Reading a minibinder interface on a bacterial thioredoxin family protein

A phenylalanine on a short helical stretch was the landmark of this site on the target, a bacterial thioredoxin family protein. Around it lay a tyrosine, several arginines and two glycine-containing loops. All structures and binding effects described here were computed, and none was measured in a laboratory.

The target sequence, possibly one domain of a larger protein: MKRREKREYPIKLIKFNDFDHEIDSTSRPVLMLCIRRDYQFGSQTDLIRDVLGRAAEGCPIDLKVCLVDDESNFALRDKLDIQGIPAFLLFDKGKEKDRLLGVADEERLRGFLNCALGWEL

The starting 88-residue minibinder: MSEFGLTLEEAEAYIRRGYASTPVTPEMIGLALYLFFKAAAEGATPEEVDRLVEEYAGDDYSDMEKFFFLSAVLNLLELAEAERRRQQ

This is the structural model for those sequences.
Amino acid sequence: MKRREKREYPIKLIKFNDFDHEIDSTSRPVLMLCIRRDYQFGSQTDLIRDVLGRAAEGCPIDLKVCLVDDESNFALRDKLDIQGIPAFLLFDKGKEKDRLLGVADEERLRGFLNCALGWEL
Amino acid sequence: MSEFGLTLEEAEAYIRRGYASTPVTPEMIGLALYLFFKAAAEGATPEEVDRLVEEYAGDDYSDMEKFFFLSAVLNLLELAEAERRRQQ
């Protein structure tokens, strides 16, 4: 049985200049994935897509997910007061609610989202 | 001496702040720092860093922990290069 057949949770690739707009243009919670897509950093994107995809099979979840690529410089890291990537920042109603700094496994990502949003993923 | 763009203290501070949510031990931080300076001295590519992580952490750490080593070393190499360019 294939576990990944319907787990393509939408992730919107955005540029640094669109960061604030993507947070402010919606009433949905926004998860910002601050990662690089080159060499092995993409595995965190795959992990979050899998976690959310499995959760969405059980019930609708209302989370906007954006991938912010830190390809060009350290401006993103300076804006967010983070030292490096990966980093996961959760915004709700234009305000940062919480952040997860560094590498995470499935359990830690679920705990982060559940705690911050009051969900049972 | 910052011949690699970062001192030991700067690199350690980066790891502690940038990975504050990652469950790392002092031993893991020490290994990440060792691998960073080794990779910097050898001019390692990302693929070579991946091999160094497998060589030094292979059977002793989980896949997530090895990903931490790879991520930390690659980020430190990038930061060190940016710092060297600022100094020129």

That landmark was the target's Phe41, which faced the binder's fourth helix. The binder's first helix and the loop after it lay along target residues 83 to 85 and 100 to 103. Each mutant carried one mutation in the binder and was compared with the template, meaning the best design up to that point.

The first mutation was Phe67 to Ile, in the fourth helix, where the ring had rested against the target's Gln40, Phe41, Gln44 and Val103. Predicted binding was unchanged. Isoleucine kept all of these but Gln44, suggesting that an aliphatic side chain could cover this patch about as well as a ring.

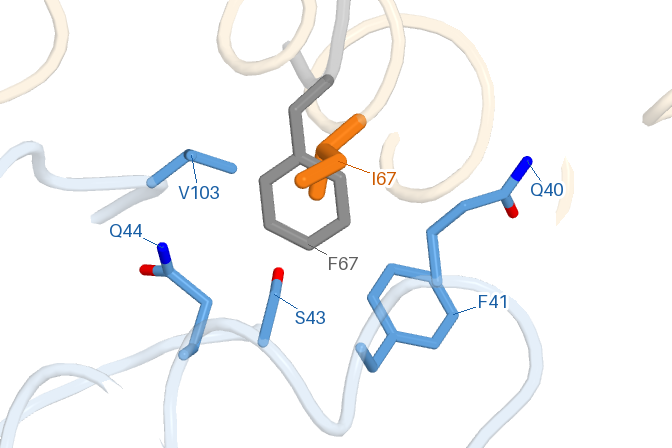
Phe67 to Ile near the target's Gln40, Phe41, Gln44 and Val103, with the old side chain gray, the new one orange and target residues blue. Dashes in these pictures mark polar contacts in a single prediction; the description keeps to bonds found in a majority of the models.

One turn along, Leu70 to Thr shortened a side chain that had lain against the target's Tyr39 and Gln40. The mutant was expected to bind about as well as the template. Threonine only grazed Gln40, so the leucine's packing probably contributed little.

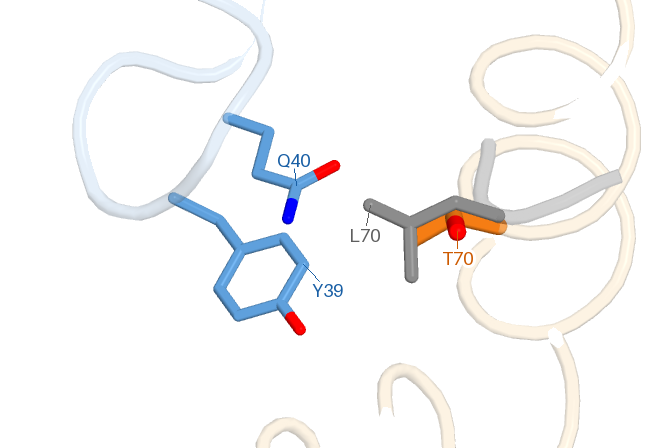
Leu70 to Thr beside the target's Tyr39 and Gln40.

Met64 to Arg put a charge in the fourth helix where methionine had touched the target's Val103, Ala104 and Asp105. This was predicted to impair binding severely. No reliable bound arrangement emerged, so there were no new contacts to interpret. Possibly the largely nonpolar patch could not accommodate a charged group, even with Asp105 nearby.

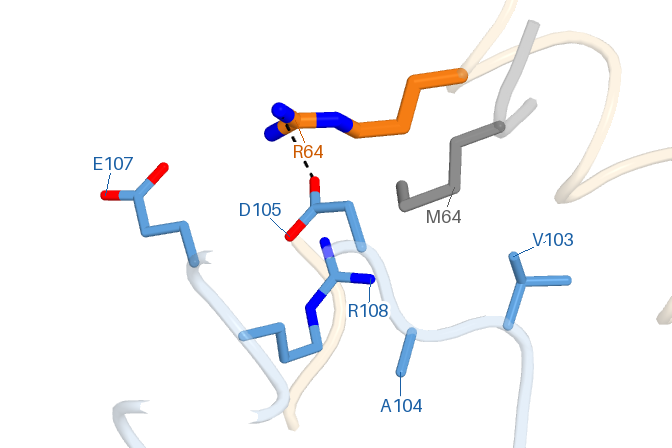
Met64 to Arg near the target's Val103, Ala104, Asp105 and Arg108.

Ser71 to Ile enlarged a small fourth-helix residue that sat against the target's Phe41. Predicted binding stayed about level. Isoleucine also met Phe41, while the binder's Asn75 traded its hydrogen bond to the target's Ile85 backbone for one to Arg77. Gains and losses around the mutation may have cancelled.

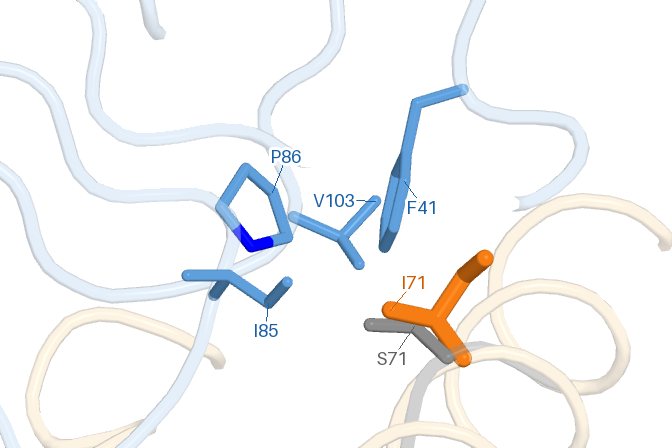
Ser71 to Ile among the target's Phe41, Ile85, Pro86 and Val103.

Met64 to Phe returned to the methionine lying over the target's Val103, Ala104 and Asp105. The mutation was predicted to improve binding, and this mutant became the template. The ring touched the same residues, and the binder's Glu47 picked up a contact with the target's Tyr39. A broad, rigid hydrophobic face probably covered the patch better than flexible methionine.

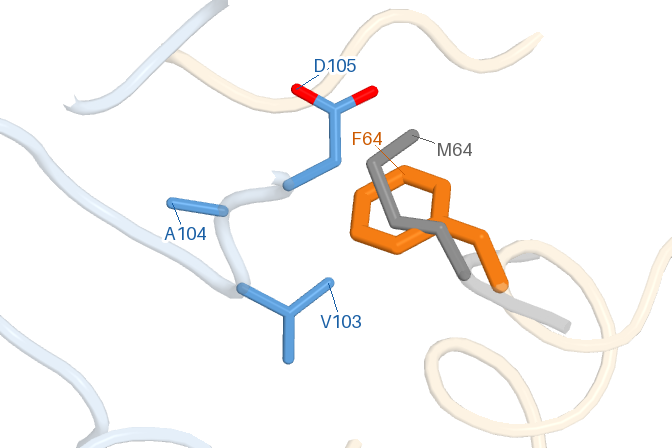
Met64 to Phe over the target's Val103, Ala104 and Asp105.

In the first helix, Gly18 to Phe added a side chain where there had been only a backbone hydrogen bond to the target's Gly102. Predicted binding was greatly improved, and Phe18 was carried forward alongside Phe64. The ring settled against the target's Gln83, Gly84, Ile85, Leu101 and Gly102, apparently filling a space between the two loops. Glycines leave their backbone accessible, which can suit a flat ring. The binder also gained hydrogen bonds from Arg17 to the target's Gln83 and from Ser71 to its Ile85 backbone.

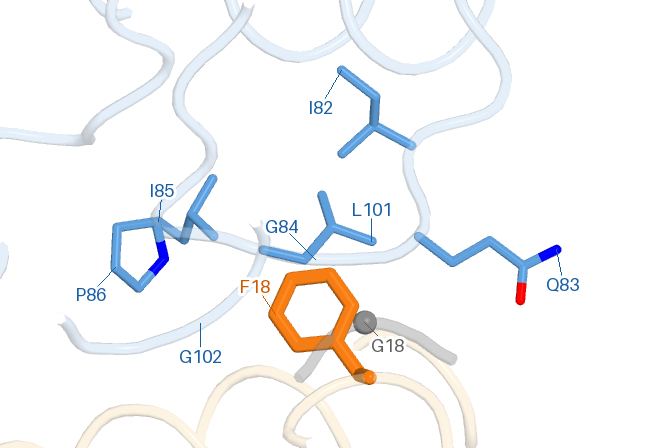
Gly18 to Phe among the target's Gln83, Gly84, Ile85, Leu101 and Gly102.

Glu78 to Arg reversed a fourth-helix charge that had formed salt bridges with the target's Arg36 and Arg77, next to a contact with its Phe74. The predicted effect on binding was negligible. Arginine lay against Phe74 and Arg77 and hydrogen-bonded to the backbone of the target's Glu71. Those contacts may have offset the lost salt bridges and the like charge of Arg77.

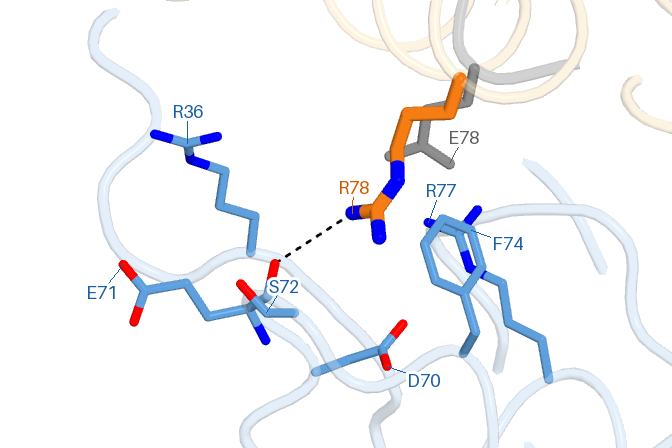
Glu78 to Arg near the target's Arg36, Glu71, Phe74 and Arg77.

In the loop after the first helix, Thr22 to Ile removed a hydrogen bond to the backbone of the target's Val103. The mutant was expected to be neither a stronger nor a weaker binder. Isoleucine leaned on Val103 instead, so nonpolar contact seemed an even trade for the polar one.

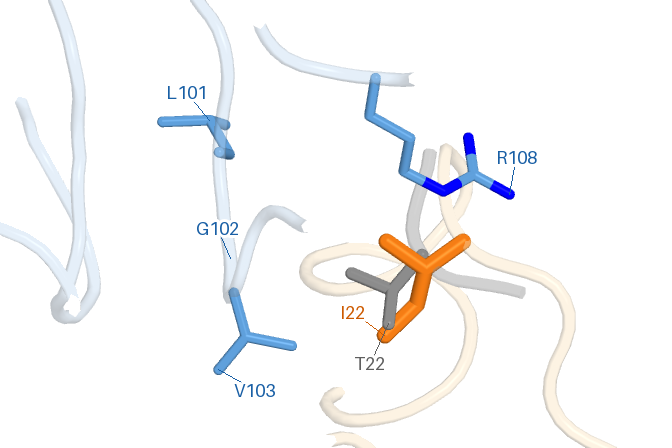
Thr22 to Ile beside the target's Leu101, Gly102 and Val103.

Phe64 to Lys replaced the ring covering the target's Val103, Ala104 and Asp105. Predicted binding was reduced. Lysine made only slight contact with Val103, and the binder's Leu74 came away from the target's Tyr39 and Phe41. Together with the arginine result, this suggested that the patch favored hydrophobic cover over a positive partner for Asp105.

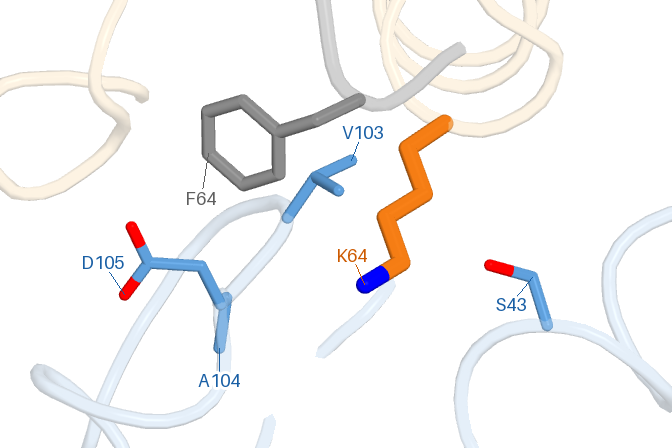
Phe64 to Lys near the target's Val103, Ala104 and Asp105.

Ser71 to Tyr changed a residue that now both touched the target's Phe41 and hydrogen-bonded to its Ile85 backbone. The result was expected to be a much weaker binder. Tyrosine reached the target's Ile85 and Pro86 and bonded to the Arg36 backbone, but both it and the binder's Leu74 lost contact with Phe41. Since isoleucine had been tolerated on an earlier template, the ring was probably too large to fit without disturbing the helix.

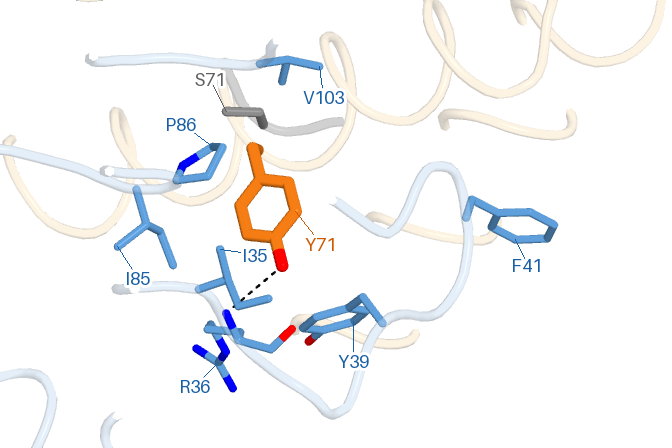
Ser71 to Tyr among the target's Arg36, Phe41, Ile85 and Pro86.

Phe18 to Gln placed a polar side chain where the ring had spanned the target's Gln83, Gly84, Ile85, Leu101 and Gly102. Predicted binding fell sharply. Glutamine touched only Gly84, hydrogen-bonding to its backbone, which apparently could not make up for the lost packing.

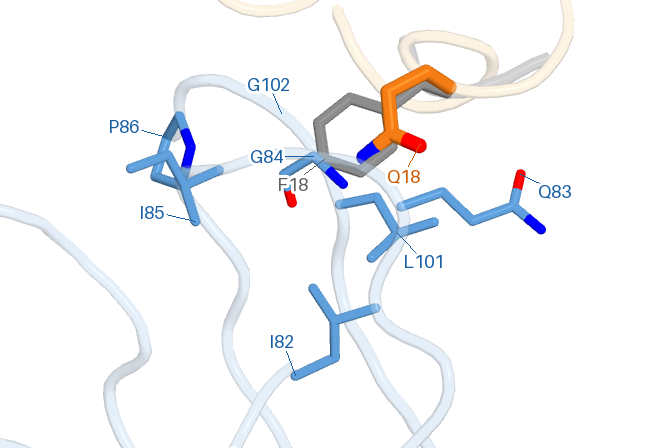
Phe18 to Gln near the target's Gly84, Ile85, Leu101 and Gly102.

Leu74 to Met altered the fourth-helix residue resting on the target's Tyr39 and Phe41. Predicted binding was essentially unchanged. Methionine merely brushed the target's Arg36 and Tyr39, so close packing here did not appear essential.

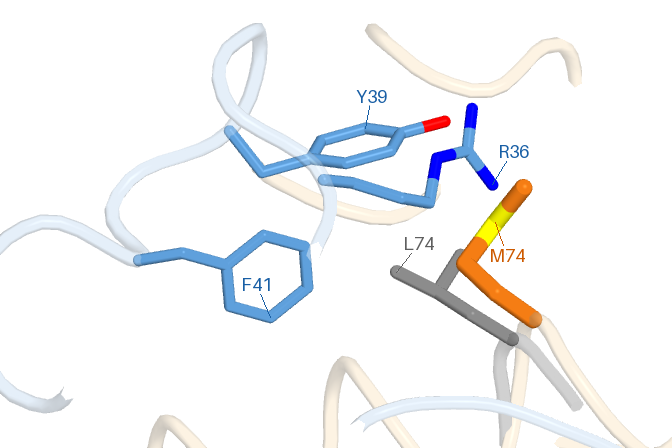
Leu74 to Met beside the target's Arg36, Tyr39 and Phe41.

Phe18 to Leu kept a hydrophobic residue in the space bounded by the target's Gln83 to Ile85, Leu101 and Gly102. It was predicted to impair binding strongly. Leucine retained Gln83, Gly84 and Leu101 but missed Ile85 and Gly102, and the binder's Arg17 lost its hydrogen bond to Gln83. Hydrophobicity alone seemed insufficient without the ring's size and shape.

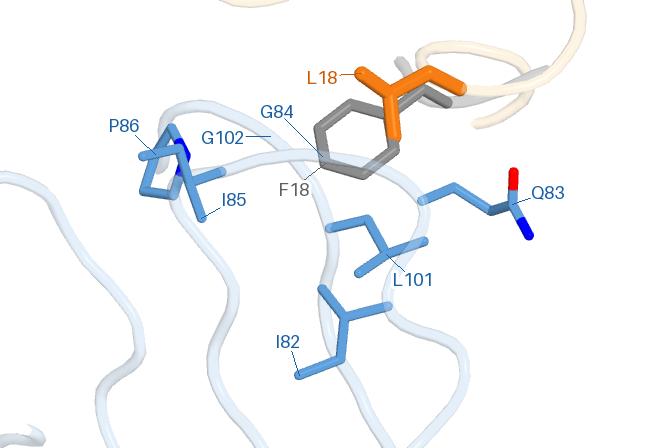
Phe18 to Leu among the target's Gln83, Gly84, Ile85, Leu101 and Gly102.

Glu78 to Asp shortened the acid that paired with the target's Arg36 and Arg77 and touched its Phe74. This mutant was expected to be a weaker binder. Aspartate kept Arg77 and Phe74 but no longer reached Arg36. Arginine had given up both salt bridges at no apparent cost, so length may have mattered more than charge, with only the longer side chains finding enough partners.

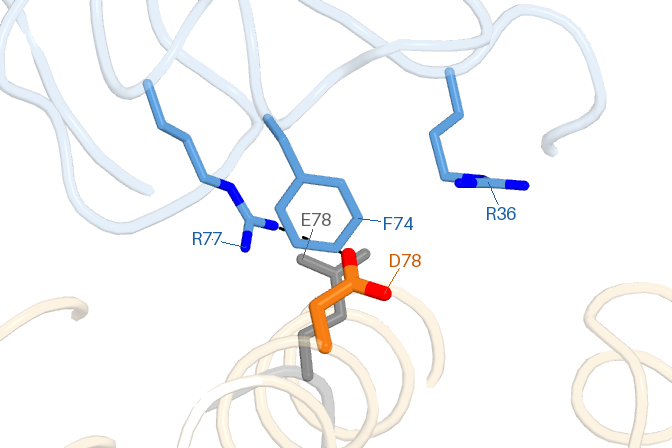
Glu78 to Asp near the target's Arg36, Phe74 and Arg77.

Ser21 to Val changed a loop residue whose backbone hydrogen-bonded to the target's Arg108. Predicted binding held steady. Valine made the same bond, as was reasonable for an interaction that did not involve the side chain.

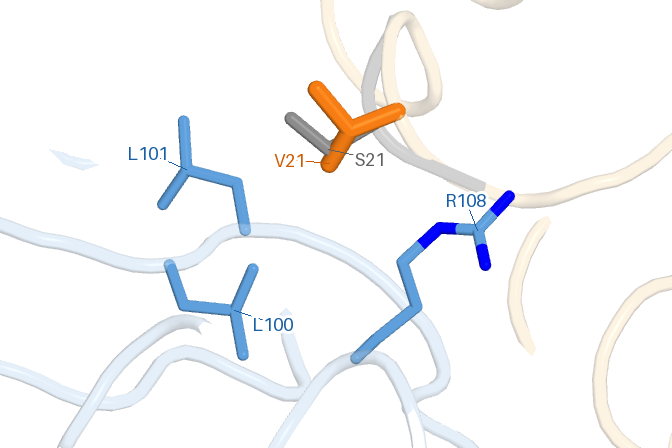
Ser21 to Val beside the target's Leu100, Leu101 and Arg108.

Phe18 to Met set a long, flexible side chain in place of the ring contacting the target's Gln83 to Ile85, Leu101 and Gly102. Predicted binding was greatly reduced. Methionine reached Gly84, Ile85 and Leu101 but not Gln83 or Gly102. Like glutamine and leucine, it covered only part of the space, which pointed to a need for a broad, flat group.

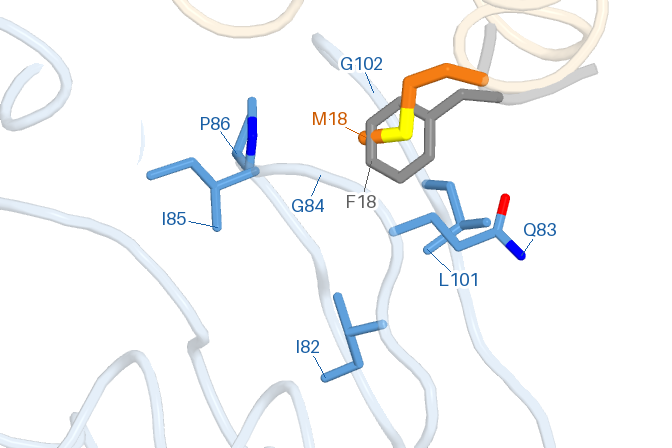
Phe18 to Met among the target's Gln83, Gly84, Ile85, Leu101 and Gly102.

Phe67 to Leu changed a ring that, in the current template, touched just the target's Ser43 and Val103. The mutation was predicted to improve binding and was kept. Leucine nestled against the target's Gln40, Phe41, Gln44 and Val103, while the binder's Leu70 gained contact with Phe41 and its Glu47 hydrogen-bonded to the target's Tyr39. The smaller side chain probably let the helix seat better. Isoleucine had been neutral, but on the starting design, so the difference could reflect either side-chain shape or the intervening mutations.

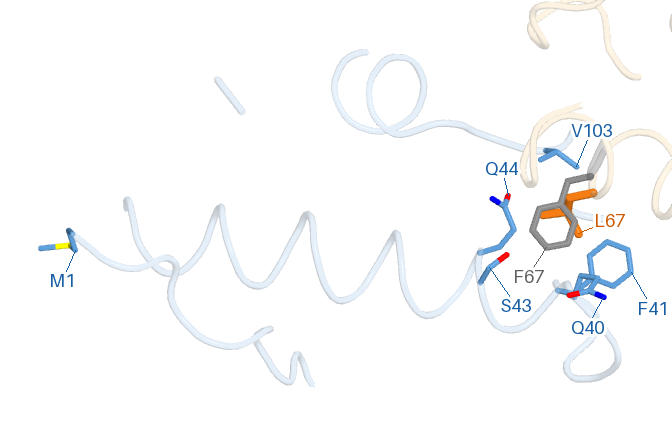
Phe67 to Leu among the target's Gln40, Phe41, Ser43, Gln44 and Val103.

That mutant was the best design overall, combining Gly18 to Phe, Met64 to Phe and Phe67 to Leu. It was expected to be a far stronger binder than the starting design, and its interface was modelled with confidence.

The final sequence: MSEFGLTLEEAEAYIRRFYASTPVTPEMIGLALYLFFKAAAEGATPEEVDRLVEEYAGDDYSDFEKLFFLSAVLNLLELAEAERRRQQ

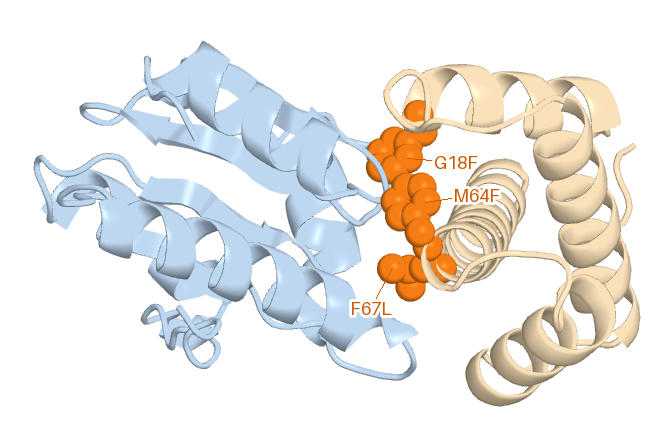
The final complex, with the target pale blue, the binder pale orange and side chains that differ from the start shown as orange spheres.

Above all, the predictions favored an aromatic ring at binder position 18, between the target's Gly84 and Gly102 loops, where glutamine, leucine and methionine all fell far short of phenylalanine. They favored another phenylalanine at 64, over the target's Val103 and Ala104, and disfavored positive charge there. Around the target's Phe41, they favored moderate size, with leucine at binder position 67 and serine at 71, where isoleucine was tolerated but tyrosine was best avoided. Position 78 was better served by a long side chain, glutamate or arginine, than by aspartate. Binder positions 21, 22, 70 and 74 each accepted the one substitution tried, so the predicted gains lay in matching hydrophobic shape to the target at 18, 64 and 67.